Q: Let's work through a set of substitutions in a nanobody, each tried on the best design so far. The target is bile-acid 7-alpha dehydratase from Actinomycetes, possibly one domain of it: MSAPDPVAAPTAAKDLEAIRAVFARRLYVMDTKQWDAYGPCHTEDVVSESWAAGGGAPEVRGREALTAAIRATLDGRVTVTSVHHGHTPLLELTGPDPVTGDPAATGIWAMEDRLWWSVDGREHWLHGWGHYHERYRRVDGRWLIAYRRLERIRVDTGHTDA
The starting nanobody, numbered sequentially along the chain, is: QVQLQESGGGLVQAGGSLRLSCAVSGSISSISAEGWYRQAPGKQREFVASIFDDGSTDYRDSVKGRFTISRDNAKNTVYLQMNSLKPEDTAVYYCNAIEVNSYRPFLDESYWGQGTQVTVSS

In silico complex, binder last:
């Protein structure tokens, strides 16, 4: 008799699936510019470090501030067409957050993104690879992103002649 | 370089109104969004309202329907009209601007004013 895979309690398996879902929702609503749905993917007190595609972005605190920063970048002075993909996650339920007591988790996601935008009749592009480092908390029964950092491995940029 | 200067704070009774102003100067053509944040003593700074390049707005839930952010592009000034003020609105209010370079929009910068005190007495 073999035991099934190391059985996470049924609630643990549902927790991990909910974490995958909120990760996917953030990328989807960001790429489709659903800004009313972007903020709610995050805890009210979310912290985002190095969120910019080129790296080095300063820390942003709070879901509305984060939404404003991402929106200003992707859907402000220029409209940036973005495609973000995340995959092959290392997810771990880590027990209660030491500050809030909420159930908590971590994730490291491989990611790839492509950005396109036009300036003065020329198409510019970015293609990047890296990892999202995230922490999650369950707040009022929902798993939300409480922290994220984009760690770049490589970023290529360029433009086409008009 | 973007410079921000807030004005219009003061003492007001609960139920009253104030209008805050934020004069914006410097690299104005690079600004992609402006906003208002506030910080009460002993608390972290919190979002109040934002306005984007296309004129759309967003608000903290607790101020929705009471506060209105607007921008006068001719005067390079952002306003926060605060109505039906409550003692819990007491804070230092900060203007914020996000500068985005059109050629490298992924390299943004955030600028802040020095703040203006709003005190709401019961």
């Amino acid at each position: 008799m073999s035991a099934p895979d190391p059985v996470a309690a049924p609630t643990a398996a549902k927790d991990l699936e909910a974490i995958r879902a909120v990760f996917a929702r953030r990328l989807y609503v960001m790429d489709t510019k659903q800004w009313d749905a972007y903020g709610p993917c995050h805890t009210e007190d979310v912290v985002s470090e190095s969120w910019a595609a080129g790296g080095g972005a300063p820390e942003v605190r709070g879901r509305e501030a984060l939404t404003a920063a991402i929106r200003a970048t992707l859907d402000g002075r220029v409209t940036v067409t973005s495609v973000h993909h995340g995959h092959t996650p290392l997810l771990e339920l880590t027990g209660p957050d030491p500050v809030t007591g909420d159930p908590a988790a971590t994730g490291i996601w491989a990611m790839e993104d492509r950005l396109w935008w036009s300036v003065d009749g020329r198409e510019h592009w970015l293609h990047g690879w890296g990892h999202y480092h995230e922490r999650y908390r369950r707040v009022d029964g929902r798993w939300l992103i409480a922290y994220r950092r984009l760690e770049r491995i490589r970023v290529d940029t360029g433009h086409t002649d008009a | 370089q973007v410079q921000l200067q807030e004005s219009g704070g003061g003492l007001v009774q609960a139920g009253g109104s104030l209008r805050l102003s934020c004069a914006v100067s410097g690299s104005i053509s690079s600004i992609s969004a402006e906003g208002w944040y506030r910080q009460a003593p002993g608390k972290q700074r919190e979002f109040v309202a934002s306005i984007f390049d296309d004129g759309s707005t967003d608000y903290r839930d607790s101020v929705k329907g009471r506060f209105t952010i607007s921008r006068d592009n001719a005067k390079n000034t952002v306003y926060l009209q605060m109505n039906s003020l409550k003692p819990e609105d007491t804070a230092v209010y900060y203007c914020n601007a996000i500068e985005v370079n059109s050629y490298r929009p992924f390299l943004d910068e955030s600028y802040w004013g020095q703040g203006t005190q709003v005190t709401v007495s019961s």
Where does it sit?

A: On a patch built from a target helix (E64 to T73), nearby strands carrying W117, V119, H124 and L126, and loops including W51 to R61 and D75 to V80. The patch mixes greasy surface, such as A68, A72 and W117, with charged residues, such as R71, D75 and R77. Every structure and every binding effect here is computed, not measured, and may be wrong.

Q: Round one is S30N/D58S/P105V. In the start, S30 in CDR1 grazes target R77, D58 in CDR2 has no steady contact, and P105 in CDR3 rests on target V80 and W117. What does the trio do to the binder's affinity for the target?

A: It is predicted to lower it, so the start remains the running best. V105 keeps W117 but loses V80, N30 now grazes V119, and S58 lightly meets E64 and A68. The whole binder also shifts, and Y37 lets go of target A65. With so much moving at once, the loss can't be assigned to one substitution.

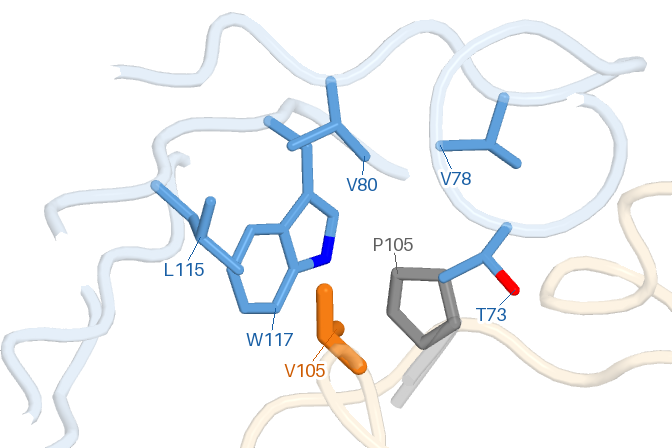
P105V, with the old side chain in gray, the new one in orange and target residues T73, V78, V80, L115 and W117 in blue. These views use one predicted model apiece and draw its polar contacts as dashes; the description keeps to bonds found in a majority of the models.

Q: Round two is S29N/F52I. The backbone of S29 in CDR1 hydrogen-bonds to target R77, and F52 in CDR2 lies against target A68 and R71. In what direction, if any, would this move binding?

A: Downward, and by a large margin, according to the predictions. The running best is unchanged. The model finds no dependable placement for this variant, so there are no new contacts to read. One plausible factor is that isoleucine lacks the flat aromatic ring that F52 lays on the helix, but S29N changed too.

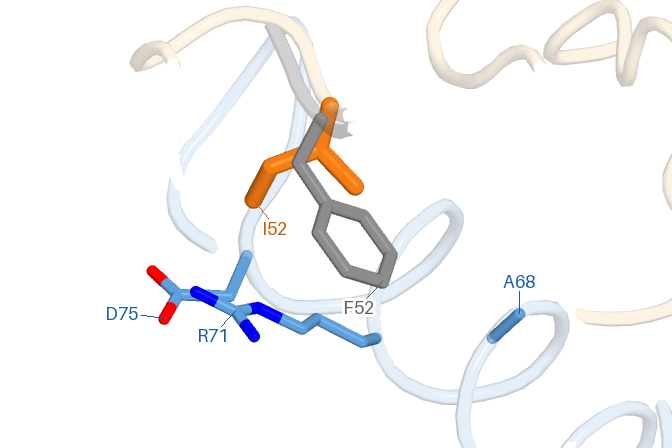
F52I, laid onto the earlier design's pose, near target residues A68, R71 and D75.

Q: Round three is S30L/F52I. S30 only grazes target R77, and F52 is again the residue on A68 and R71. Would this leave the binder binding the target any differently from the running best?

A: Yes, far more weakly, by prediction, and the running best stands. Again no dependable placement emerges. F52I is common to both failures, which makes the loss of the ring a reasonable suspect. It is not proof, since each time a CDR1 residue changed as well.

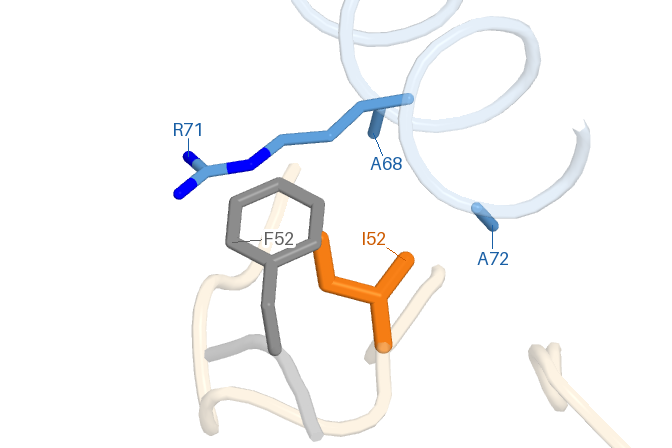
F52I near target residues A68, R71 and A72.

Q: I'm planning to introduce F52V/D53S/S102V for round four. F52 covers A68 and R71, and D53 beside it skims target G76 and R77. S102 in CDR3 hydrogen-bonds to R77 through its side chain and to W117 through its backbone, and also touches V119. What happens to binding?

A: Binding is predicted to decrease sharply, and the running best is kept. This variant has no trustworthy pose either. Valine at 102 cannot replace the hydroxyl's hydrogen bond to R77, and valine at 52 is smaller than phenylalanine. Either could contribute, and the round doesn't separate them.

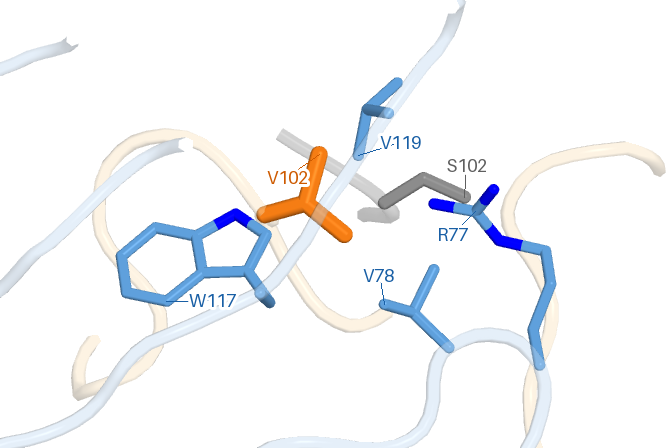
S102V near target residues R77, V78, W117 and V119.

Q: Round five is S102R/P105L. S102 has the contacts just described, and P105 rests on V80 and W117. How would this change the binder's engagement with the target?

A: It is predicted to weaken engagement greatly, so the running best holds. This time there is a pose, though a shifted one. R102 lies along target R77, V78 and V119 and keeps the backbone hydrogen bond to W117, while L105 keeps both of its predecessor's contacts. The likely problem is charge: R102 brings a second positive group close to R77.

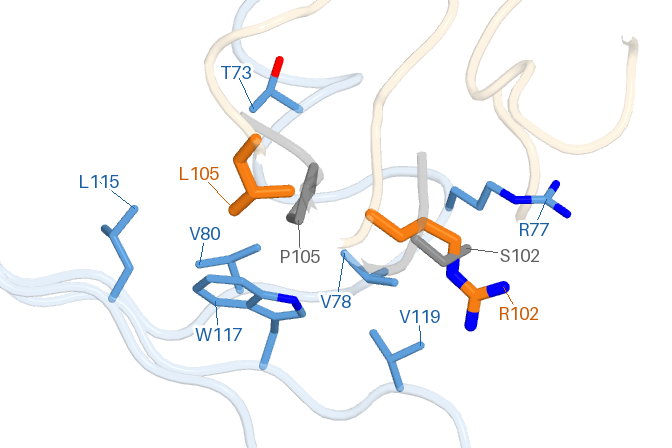
S102R and P105L near target residues T73, R77, V78, V80, L115, W117 and V119.

Q: Round six is S30G/D108V/E109R. S30 grazes R77, D108 in CDR3 grazes target T73, and its neighbor E109 has no steady contact. Does this make the binder a better binder?

A: Yes, it is predicted to, and this variant becomes the running best. V108 now rests on target W51, G30 still grazes R77, and R109 still touches nothing steadily. The backbone of Y103 gains a hydrogen bond to W117. Swapping a charged side chain for a greasy one beside W51 probably helps, though three substitutions share the result.

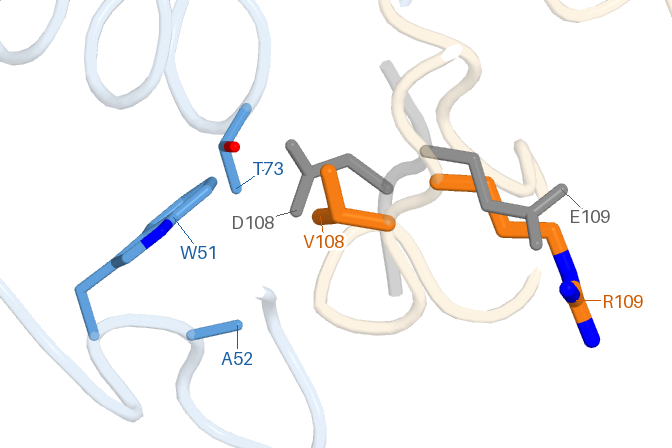
D108V and E109R near target residues W51, A52 and T73.

Q: Round seven is a single substitution, R104S. R104 in CDR3 has only light contact with target W117. What does it do to the binder's affinity?

A: The prediction is that it lowers it, and the running best stays. S104 touches W117 just as lightly, while V100 and V108 both gain contact with target T73. Nothing in these contacts explains the loss.

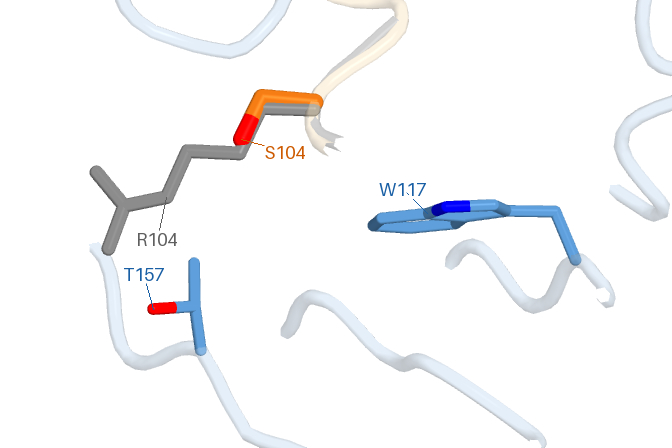
R104S near target residues W117 and T157.

Q: Round eight is D54K, also alone. D54 in CDR2 grazes target R71. In what direction, if any, would it move binding?

A: Upward, by prediction, and D54K joins the running best. K54 forms a salt bridge with target D75 and a hydrogen bond to T79. The salt bridge between the binder's D53 and target R77 disappears, yet the balance is still favorable. The likely reason is charge matching: a positive side chain now faces an acidic residue.

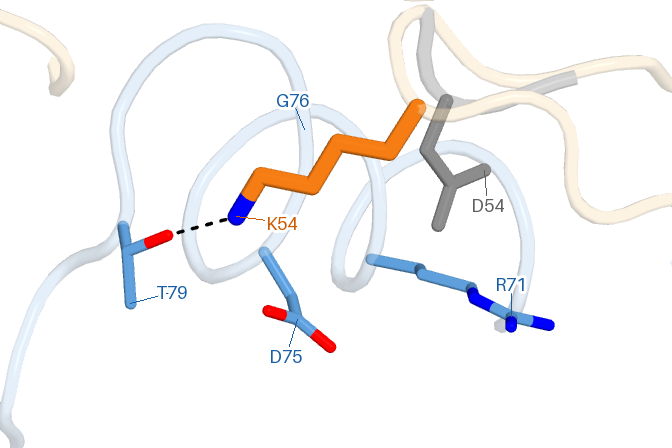
D54K near target residues R71, D75, G76 and T79.

Q: Round nine is G30S/D53S. G30 grazes R77, and D53 now lies against R77 without a salt bridge. Would this leave the binder binding the target any differently?

A: No, essentially no differently, as far as the predictions show, so the running best is retained. S53 stays against R77 and its side chain hydrogen-bonds to that residue's backbone. S30 grazes R77 as glycine did. A small polar residue at 53 seems an adequate stand-in for the acid here.

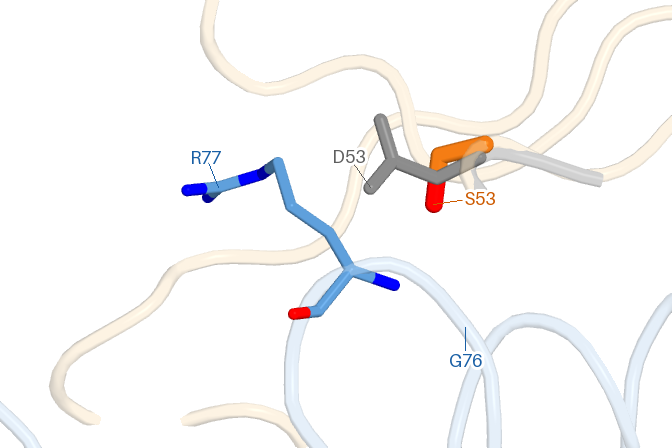
D53S near target residues G76 and R77.

Q: I'm planning to introduce L107D for round ten. L107 in CDR3 has no steady contact with the target. What happens to binding?

A: Binding is predicted to stay put, and the running best does too. D107 just reaches target G54. Elsewhere, D53 regains its salt bridge with R77 while the backbone of Y103 loses its hydrogen bond to W117. Since L107 contributed no steady contact, its replacement having little effect is unsurprising.

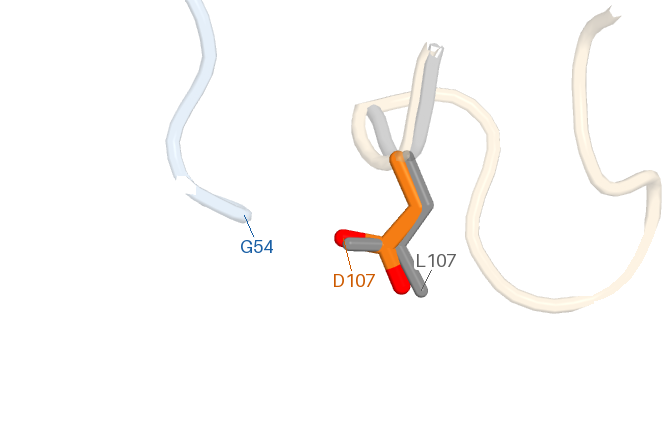
L107D near target residue G54.

Q: Round eleven is S56Q/V100T/L107T. S56 in CDR2 hydrogen-bonds to target R71, V100 in CDR3 grazes A72, T73 and R77, and L107 is still free of steady contact. How would this change the binder's engagement with the target?

A: It is expected to weaken it, so the running best is unchanged. Q56 lies against R71 but no longer hydrogen-bonds to it. T100 settles on T73, and T107 touches nothing steadily. S32, itself unaltered, loses its side-chain hydrogen bonds to the backbones of A72 and R77. Those lost polar contacts may explain the drop, whichever substitution caused them.

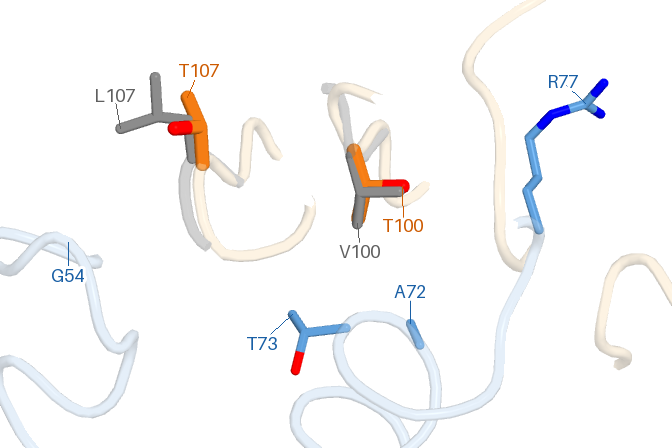
V100T and L107T near target residues G54, A72, T73 and R77.

Q: Round twelve is F106L/S110F. F106 in CDR3 spreads over target A53, G54, W117, L126 and T157, while S110 has no steady contact. Does this make a better binder?

A: Yes, by prediction, and the pair enters the running best. L106 covers less, resting on V80 and W117, but F110 now lies against W51, P58 and V60. D53 also regains its salt bridge with R77, and the backbone of Y103 loses its hydrogen bond to W117. The new aromatic contact at 110 is a likely source of the gain, though the two changes weren't tested apart.

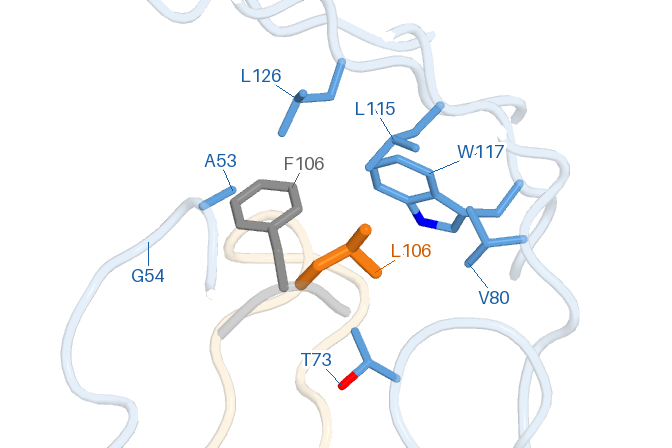
F106L near target residues A53, G54, T73, V80, L115, W117 and L126.

Q: Round thirteen is S32N/S102N/Y103H. S32 in CDR1 touches A72 and G76, and its side chain hydrogen-bonds to the backbones of A72 and R77. S102 keeps its backbone hydrogen bond to W117. Y103 in CDR3 rests on V119 and hydrogen-bonds to D120. What does the trio do to the binder's affinity?

A: Nothing meaningful; predicted affinity holds steady, and so does the running best. N32 and H103 reproduce the contacts of the residues they replace. N102 keeps the backbone bond and adds contact with V78 and W117. The likely reason is that these polar replacements can still form the important hydrogen bonds.

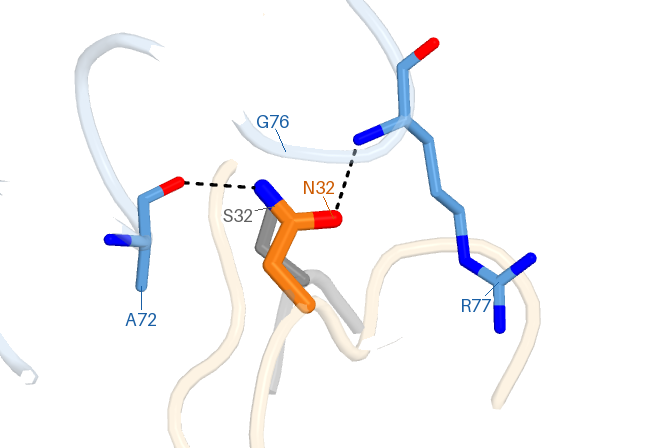
S32N near target residues A72, G76 and R77.

Q: Round fourteen is D53S/S56T. D53 lies against R77 and forms a salt bridge with it, and S56 hydrogen-bonds to R71. In what direction, if any, would this move binding?

A: No clear direction; it is predicted to stay where it is, with the running best kept. S53 still touches R77 but has no salt bridge, and T56 keeps the hydrogen bond to R71. The D53 salt bridge therefore looks dispensable in this setting.

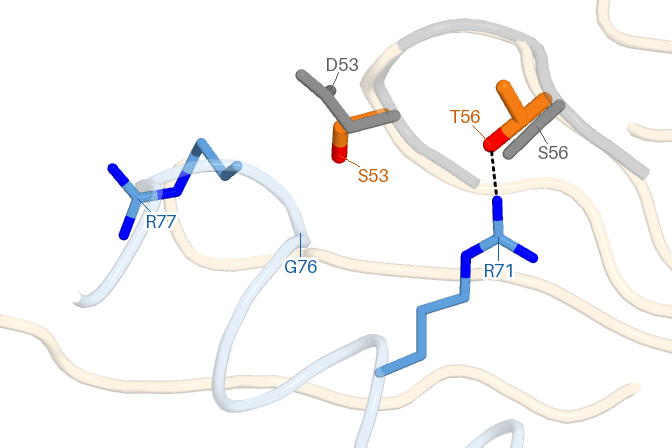
D53S and S56T near target residues R71, G76 and R77.

Q: Round fifteen is D53A/S56G/S102W. D53 has its salt bridge with R77, S56 its hydrogen bond to R71, and S102 its backbone hydrogen bond to W117. Would this leave the binder binding the target any differently?

A: Yes, more strongly, by prediction, and this becomes the running best. W102 spreads over target R77, V78, W117 and V119 while keeping the backbone bond. A53 stays on R77 and gains a backbone-to-backbone hydrogen bond with G76, while G56 only grazes R71. The broad aromatic surface at 102 probably outweighs the polar contacts given up, but the three changes came together.

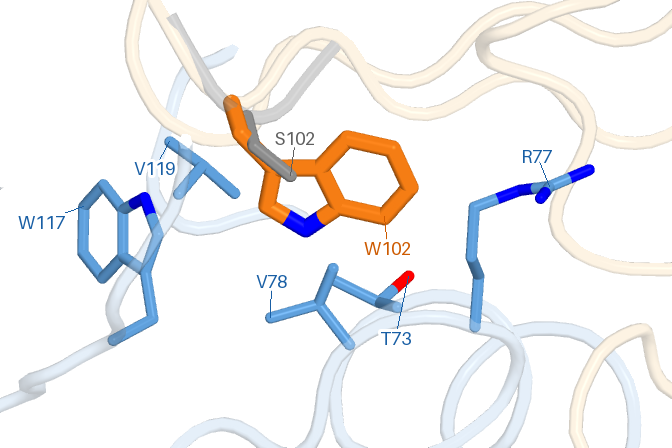
S102W near target residues T73, R77, V78, W117 and V119.

Q: I'm planning to introduce S32Y/F52L/F110Y for round sixteen. S32 has its two side-chain hydrogen bonds to the A72 and R77 backbones, F52 covers A68, R71, A72 and G76, and F110 covers W51, P58 and V60. What happens to binding?

A: Binding is predicted to decrease severely, and the running best stays. Y32 touches A72, G76 and R77 but forms neither hydrogen bond. L52 loses A68, and Y110 loses V60. Those losses are a plausible cause, in proportions this round can't reveal.

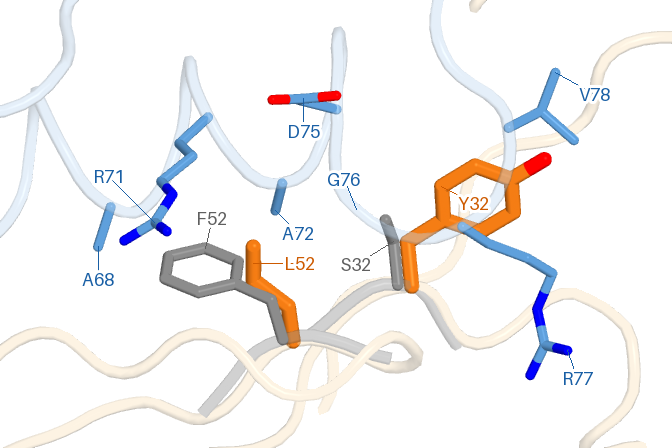
F52L and S32Y near target residues A68, R71, A72, D75, G76, R77 and V78.

Q: Round seventeen is S32I/K54R/L106M. S32 is as before. K54 pairs with D75, hydrogen-bonds to T79 and touches G76 and R77, and L106 rests on W117. How would this change the binder's engagement with the target?

A: It is predicted to weaken it, so the running best is not replaced. R54 keeps all of K54's contacts, and M106 adds A53 and a backbone-to-backbone hydrogen bond with G54. I32 touches A72 and R77 but cannot hydrogen-bond through its side chain, which makes it the likelier culprit, though not an isolated one.

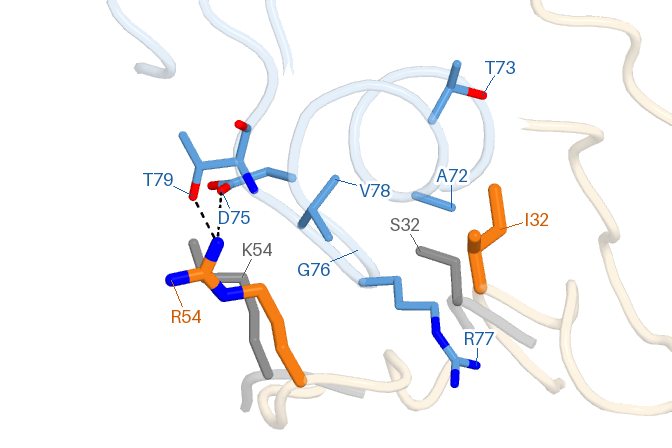
K54R and S32I near target residues A72, T73, D75, G76, R77, V78 and T79.

Q: Which design is best overall, then?

A: The one from round fifteen, predicted to bind far more strongly than the start. It carries S30G, D53A, D54K, S56G, S102W, F106L, D108V, E109R and S110F: QVQLQESGGGLVQAGGSLRLSCAVSGSISGISAEGWYRQAPGKQREFVASIFAKGGTDYRDSVKGRFTISRDNAKNTVYLQMNSLKPEDTAVYYCNAIEVNWYRPLLVRFYWGQGTQVTVSS

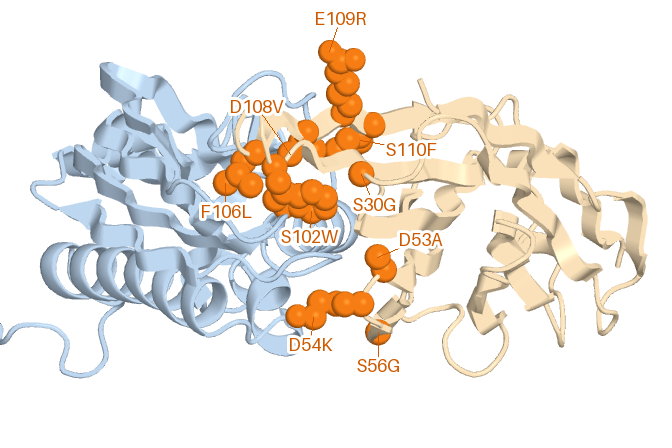
The whole final complex, with the target in pale blue, the binder in pale orange and the side chains that differ from the start as orange spheres.

Q: What does this target want from a binder?

A: The predictions favor a few well-matched positions. At 54, a positive side chain suits target D75; lysine's gain was tested alone. At 52, keep phenylalanine against the helix: isoleucine, valine and leucine all appeared in much weaker variants, though always with other changes.

At 32, favor a small polar side chain that can hydrogen-bond to the backbones of A72 and R77. Serine and asparagine manage it; tyrosine and isoleucine did not, and both sat in weaker combinations. At 102, a broad aromatic such as tryptophan suits the surface around V78, W117 and V119, while arginine risks repulsion from R77.

Toward the end of CDR3, greasy side chains at 108 and 110 suit W51 and its neighbors, again on evidence from combinations. Keep R104, since serine alone was predicted to be worse for reasons the contacts don't show. Be wary of replacing P105, as both variants that did so fell.

Other positions look more forgiving. At 53, serine was tolerated and alanine fits the best design, so the acid isn't essential. At 107, aspartate alone changed little. The broad lesson is to match charge at D75, cover the greasy surface, protect the hydrogen bonds from position 32, and avoid adding positive charge beside R77.